The starting design was a 76-residue helical minibinder that had no well-defined position on its target, an RNA-binding protein from Actinomycetota. All structures and effects on binding described here were computed, and none was measured in an experiment.

The target sequence, possibly a single domain of the protein, was: MPGYLWDGAPGRKQMCEAIVYVVKDGARQRLMDNVVTIRPEGDGLLLTDLFGEQKLITASVETIDLMNHEILLK

The starting binder sequence was: MKITVEEAVEEVIESLEEEGREDLKEEVKEAGAEIKKAAKENGIEDSEAAEIIQKFNESGNVALLSAAPFLIKKKK

The predicted pose of the binder on its target:
Amino acid sequence: MPGYLWDGAPGRKQMCEAIVYVVKDGARQRLMDNVVTIRPEGDGLLLTDLFGEQKLITASVETIDLMNHEILLK
Amino acid sequence: MKITVEEAVEEVIESLEEEGREDLKEEVKEAGAEIKKAAKENGIEDSEAAEIIQKFNESGNVALLSAAPFLIKKKK
């Protein structure tokens, strides 16, 4: 049966983890995988992943790519 | 189809309940308030801000709604 996307993709609707990149010296660097929340904290952003690990980074959101689930910070 | 930020937030909350993620309801409500505030500050219509929320919901990026106010501030 073609069109099994909804039947064969459990959990896809609930949460798409993001890959967060940061621009450093004019180049994208992969900062964090499996990011599920981004929250303002102090002077920066608090990133939280699927496993509860957190990173605090002093940066601003530059772009959000919903199609690729990517966030670019600068 | 034009809806309000509040209506779009309710759509997200309904999706969370269906997926068993009621633990995210408070985060989504807070994100919605920040999105509405950002839209007002940047001259974005309520319905346009609501469309952004819908796009996050439809694309499965509900957890990332906390980042949406930054997207509004970067609107060209």
């Amino acid at each position: 049966m073609p069109g099994y996307l909804w039947d064969g993709a459990p959990g896809r609707k609930q949460m798409c983890e993001a890959i967060v990149y940061v621009v450093k010296d004019g180049a994208r660097q992969r900062l964090m995988d499996n990011v599920v929340t981004i929250r303002p904290e102090g002077d920066g952003l608090l990133l939280t992943d699927l496993f509860g690990e957190q990173k605090l980074i002093t940066a601003s959101v530059e772009t959000i790519d919903l199609m690729n689930h990517e966030i670019l910070l600068k | 189809m034009k809806i309000t930020v509040e209506e779009a937030v309710e759509e997200v909350i309904e999706s969370l309940e269906e997926e068993g993620r009621e633990d995210l309801k408070e985060e989504v409500k807070e994100a919605g308030a920040e999105i509405k505030k950002a839209a007002k500050e940047n001259g974005i219509e309520d319905s346009e801000a609501a469309e952004i929320i819908q796009k996050f919901n439809e694309s499965g990026n509900v957890a990332l709604l906390s980042a949406a106010p930054f997207l509004i501030k970067k609107k060209k």

Each design was made from, and compared with, the best binder so far, called the reference.

## Design 1: positions 63 and 68

The binder carrying Ala63→Ser + Ala68→Leu roughly matched the reference in predicted binding. The substitutions added a hydroxyl and a larger hydrophobic group to helix 4, but the binder still could not be placed reliably on the target, leaving no contacts to interpret. Neither was kept.

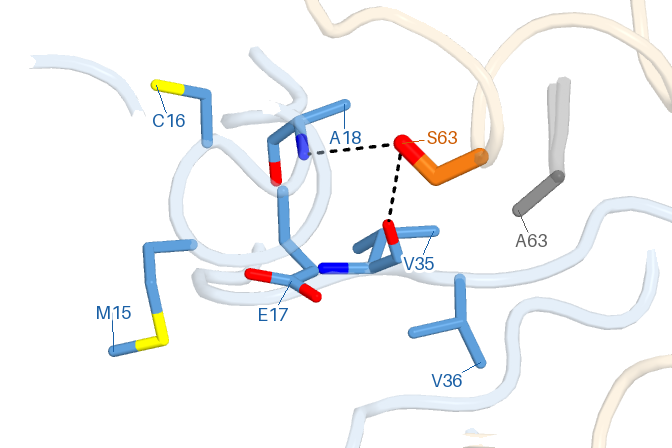
Binder Ala63→Ser, with the old side chain in gray, the new one in orange and target residues, including Val35 and Val36, in blue. Throughout, dashed lines are the polar contacts of just the one model drawn; the text follows the consensus of the predictions, so the two can differ.

## Design 2: positions 12 and 66

With Val12→Phe + Ser66→Gln, predicted binding went up, and the binder took a defined position. Gln66, on helix 4, lay against target Thr37 and hydrogen-bonded to the backbone of target Ile38, whereas Phe12, on helix 1, made no consistent contact. Glutamine can reach a strand backbone from farther away than serine and may have anchored the helix, although the two substitutions were not tested separately. Both entered the reference.

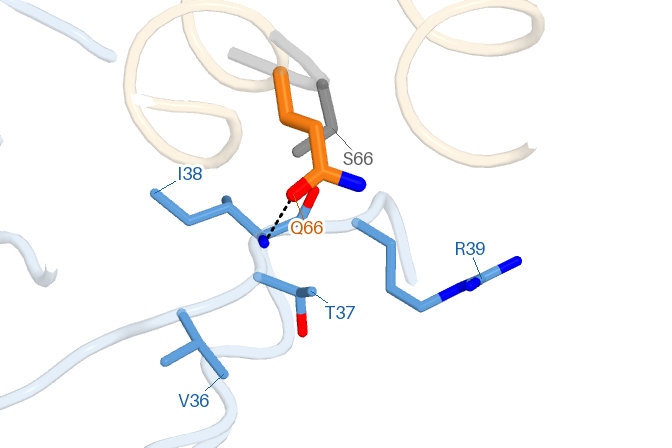
Binder Ser66→Gln beside target Val36, Thr37, Ile38 and Arg39.

## Design 3: position 74

Against the reference, Lys74→Met was predicted to be an equally good binder. Lys74, late in helix 4, had only grazed target Ser60, Val61 and Glu62. Methionine rested on Ser60, while binder Arg21 and Asn61 gained contacts with target Cys16 and His69, respectively. The added packing brought no evident benefit, and lysine stayed.

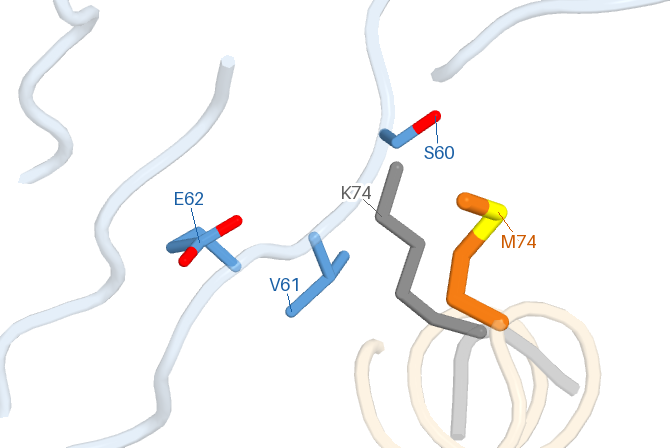
Binder Lys74→Met beside target Ser60, Val61 and Glu62.

## Design 4: position 60

In the model, Gly60→Tyr impaired recognition of the target. The loop glycine had made no stable contact, whereas tyrosine packed against target Cys16. Binder Ala63 also gained a backbone hydrogen bond with target Val36, and binder Leu71 met target Thr63. These gains did not explain the decline; possibly the loop needed a backbone conformation that glycine adopts most easily. Glycine was retained.

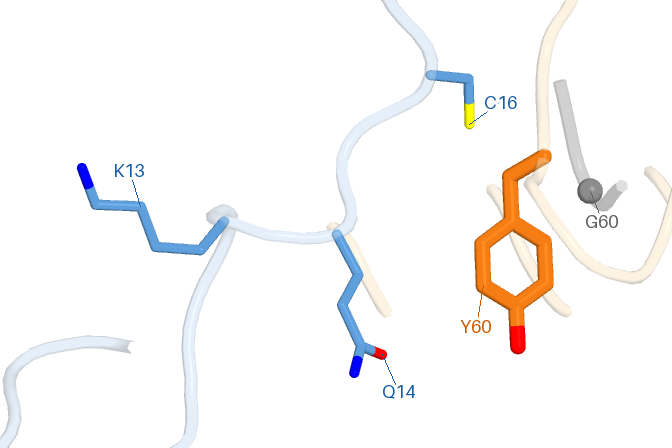
Binder Gly60→Tyr near target Lys13, Gln14 and Cys16.

## Design 5: position 19

Glu19→Asp was kept, as it was predicted to bind better. On helix 1, glutamate had brushed target Gln14, and aspartate brushed target Lys13 instead. An acidic group near a lysine is plausibly favorable, but such faint contacts offered little explanation.

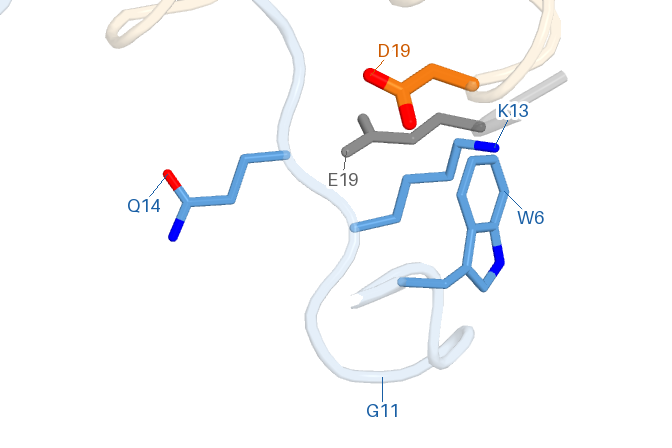
Binder Glu19→Asp near target Trp6, Lys13 and Gln14.

## Design 6: positions 60 and 66

The binder carrying Gly60→Trp + Gln66→Asn fell far short of the reference in predicted binding and lost its defined position. Gly60 had lightly touched target Cys16, while Gln66 had packed against target Thr37 and Ile38 and bonded to the latter's backbone. Asparagine, one methylene shorter, may not have reached that strand, and tryptophan may have strained the loop, as suspected for tyrosine. Both were discarded.

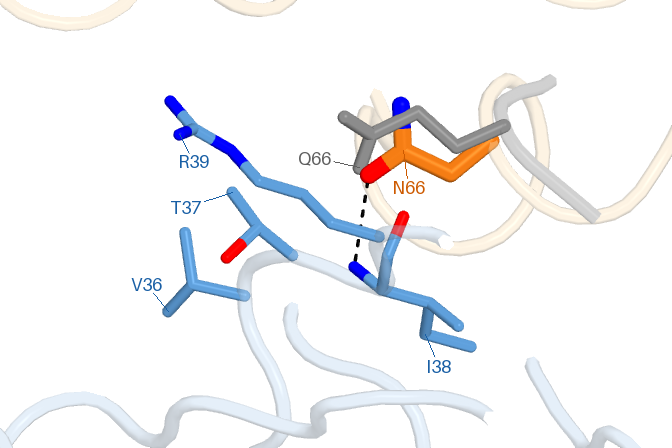
Binder Gln66→Asn with target Val36, Thr37, Ile38 and Arg39.

## Design 7: positions 56 and 63

With Phe56→Ser + Ala63→Ser, predicted binding dropped sharply, and no reliable complex emerged. Phe56, on helix 3, had covered target Ile64 and Leu66, and Ala63 had sat against target Val36. Small, polar serines probably suited these hydrophobic partners poorly. Losing the aromatic ring was the larger chemical change, but its share of the effect was not isolated. The reference stood.

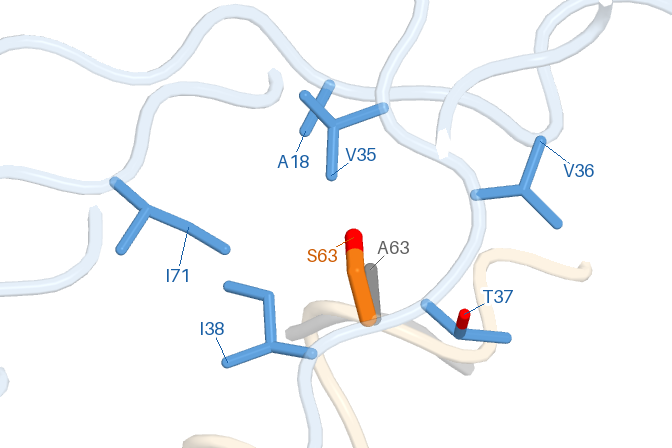
Binder Ala63→Ser among target Ala18, Val35, Val36 and Ile38.

## Design 8: positions 18 and 24

Compared with the reference, Glu18→Ile + Leu24→Asn was expected to bind about equally well. Position 18 made no lasting contact in either form. The loop substitution removed a glancing contact between Leu24 and target Thr37, and binder Ala67 lost its packing against target Val61. Neither contact seemed essential, and the pair was not adopted.

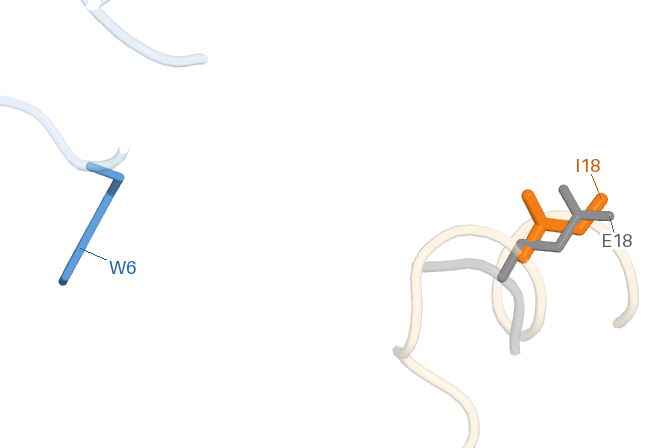
Binder Glu18→Ile with target Trp6.

## Design 9: positions 18 and 68

According to the model, Glu18→Asp + Ala68→Gln weakened recognition. Position 18 again stayed out of contact. Ala68 had only skimmed target Ile64, and glutamine pressed against it. Bringing an amide onto a hydrophobic side chain can cost hydration without supplying a hydrogen bond in return, though aspartate's low helix propensity could also have contributed. Neither was carried forward.

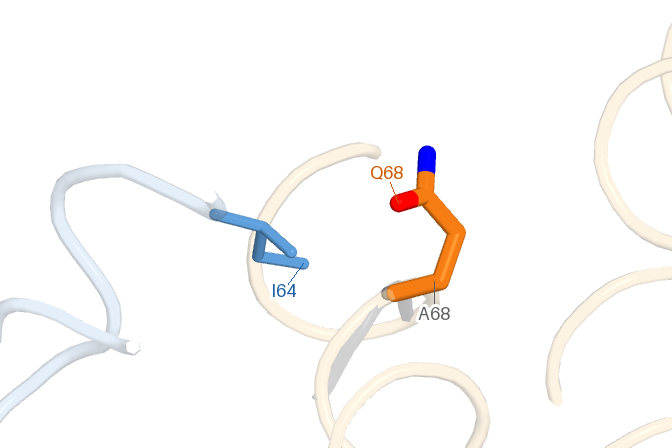
Binder Ala68→Gln beside target Ile64.

## Design 10: positions 55 and 59

Lys55→Glu + Ser59→Ala became the new reference, with better predicted binding. On helix 3, position 55 lay against target Leu66 with either charge, suggesting that its aliphatic stem made the contact. Ser59 had grazed target Leu66 and His69, whereas alanine packed against His69; binder Ala63 meanwhile lost contact with target Val36. Alanine favors helices and is easier to bury than serine, but the charge reversal may also have helped.

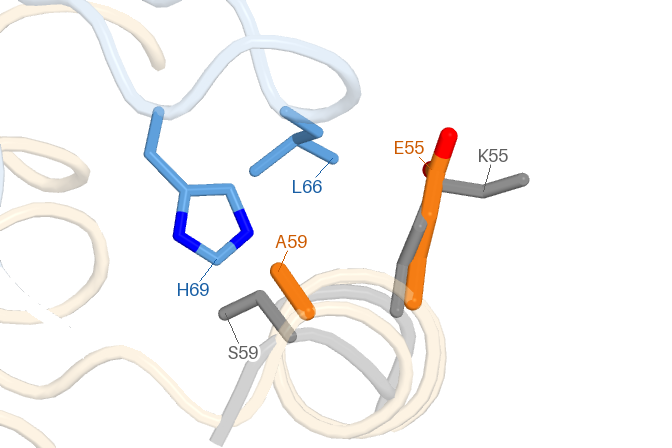
Binder Lys55→Glu + Ser59→Ala beside target Leu66 and His69.

## Design 11: position 37

The binder carrying Lys37→Glu was level with the reference in computed binding. Neither side chain on helix 2 engaged the target, which probably explained why reversing the charge mattered so little. Lysine remained.

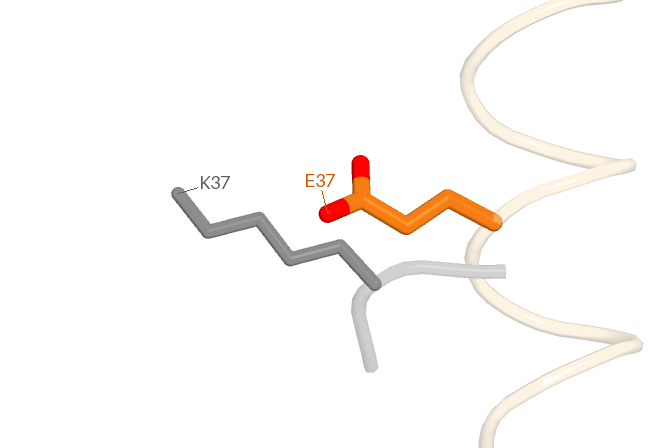
Binder Lys37→Glu, with no target residue close enough to be drawn.

## Design 12: positions 64 and 67

For Leu64→Tyr + Ala67→Tyr, predicted binding fell steeply, and the binder's placement became uncertain. Binder Leu64 had nestled among target Ile64, Leu66, His69 and Ile71, and Ala67 had met target Val61 and Ile64. Two bulky rings with polar tips probably could not fit where helix 4 lay so close to the hydrophobic strands. The pair was rejected.

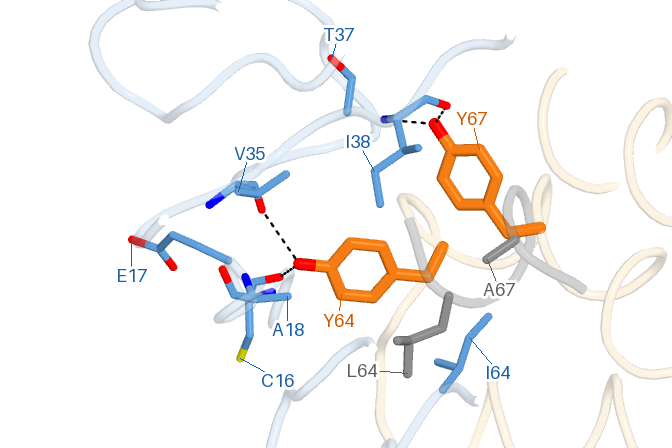
Binder Leu64→Tyr + Ala67→Tyr with target residues including Ala18, Val35, Ile38 and Ile64.

## Design 13: positions 71 and 74

Relative to the reference, Leu71→Trp + Lys74→Ser was predicted to be the stronger binder. Leu71 had contacted target Ile64, and tryptophan spanned both Val61 and Ile64 of the target. Serine preserved the hydrogen bond to the target's Val61 backbone but gave up lysine's salt bridge with target Glu62.

Nearby, binder Asn61 gained packing against target His69, Ala63 moved from target Thr37 to Val36, and Ala67 from target Val61 to Ile71. Broader hydrophobic coverage and a resettled helix may have outweighed the lost ion pair. The substitutions went forward together.

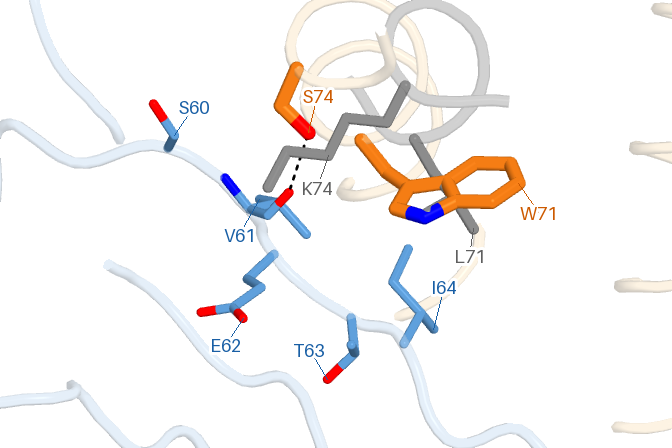
Binder Leu71→Trp + Lys74→Ser along target Ser60 to Ile64.

## Design 14: positions 58 and 70

As modeled, Glu58→Asp + Phe70→Leu impaired recognition. Position 58 had no consistent partner before or after. Phe70 had covered target Pro40, Leu45 and Val61, whereas leucine no longer reached Pro40. The patch probably favored the broader ring, although aspartate might also have destabilized helix 3. The reference was unchanged.

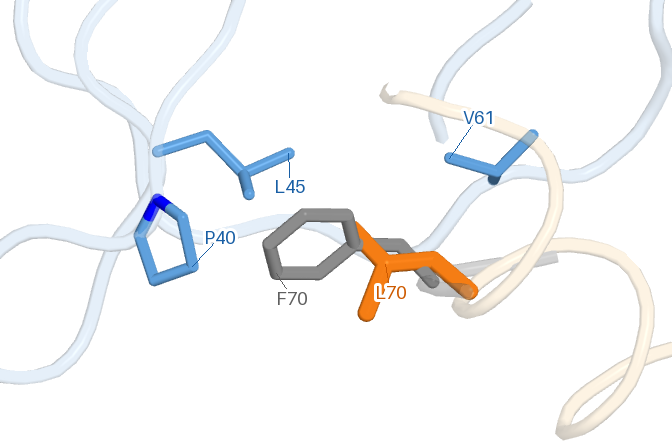
Binder Phe70→Leu beside target Pro40, Leu45 and Val61.

## Design 15: positions 61 and 63

Asn61→Gln + Ala63→Val was dropped, with weaker predicted binding. Loop residue Asn61 had packed against target Cys16 and His69 and hydrogen-bonded to His69 and the target's Glu17 backbone. Glutamine kept these partners and added target Met15. Valine extended alanine's contact with target Val36 to Glu17, Val35, Thr37 and Ile38. The extra contacts may have reflected crowding of an already snug site.

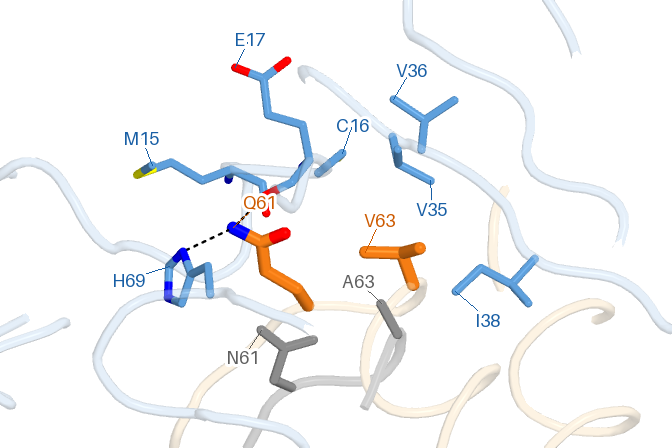
Binder Asn61→Gln + Ala63→Val among target Met15, Cys16, Glu17, Val36 and His69.

## Design 16: positions 61 and 63

The binder carrying Asn61→Phe + Ala63→Phe greatly underperformed the reference in predicted binding and had no dependable position on the target. Phenylalanine could not reproduce asparagine's side-chain hydrogen bonding near target Glu17 and His69, and a ring probably overfilled alanine's place against target Val36. This agreed with the crowding inferred from the previous design, and neither substitution was kept.

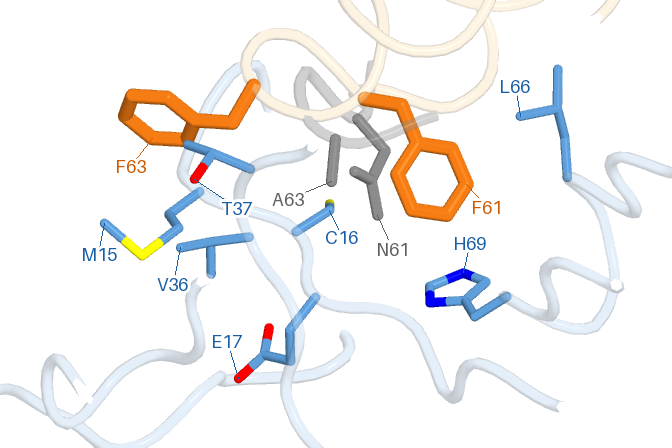
Binder Asn61→Phe + Ala63→Phe with target residues including Cys16, Glu17, Val36 and His69.

## What the target favored

The best binder was design 13, with the sequence: MKITVEEAVEEFIESLEEDGREDLKEEVKEAGAEIKKAAKENGIEDSEAAEIIQEFNEAGNVALLQAAPFWIKSKK

It carried Val12→Phe + Glu19→Asp + Lys55→Glu + Ser59→Ala + Ser66→Gln + Leu71→Trp + Lys74→Ser. It had a confidently modeled interface and was predicted to bind far better than the starting design.

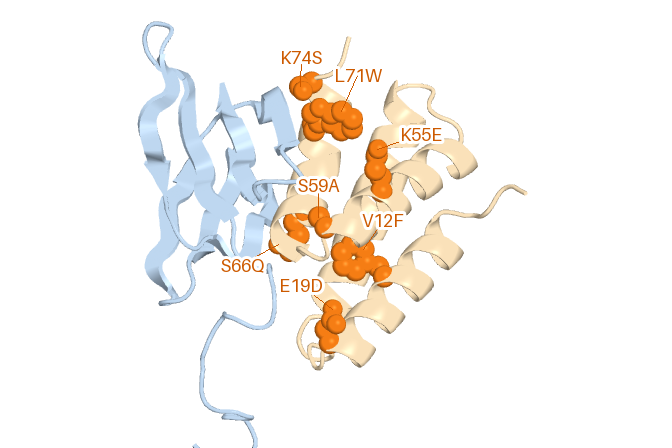
The final complex, with the target in pale blue, the binder in pale orange and the side chains that differ from the start as orange spheres.

The predictions favored a hydrophobic face, built from helices 3 and 4, whose side chains matched the available space. Binder Phe56 and Leu64 covered target Ile64 and Leu66, Phe70 covered target Pro40, Leu45 and Val61, and Trp71 bridged target Val61 and Ile64. Between these large residues, alanines at binder positions 59, 63 and 67 appeared to allow a close approach.

Around this face, the favored polar residues bonded to the target backbone: binder Asn61 to Glu17, Gln66 to Ile38 and Ser74 to Val61. At the rim, binder Asp19 and Arg21 met target Gln14, while binder Glu27 and Glu30, which were never varied, formed salt bridges with target Arg39.

Although most of the evidence came from paired substitutions, the predictions argued against enlarging binder positions 60, 61, 63, 64 and 67, shrinking Phe56, Gln66 or Phe70, or placing an amide at position 68. They favored a close fit of size and polarity over simply adding contacts.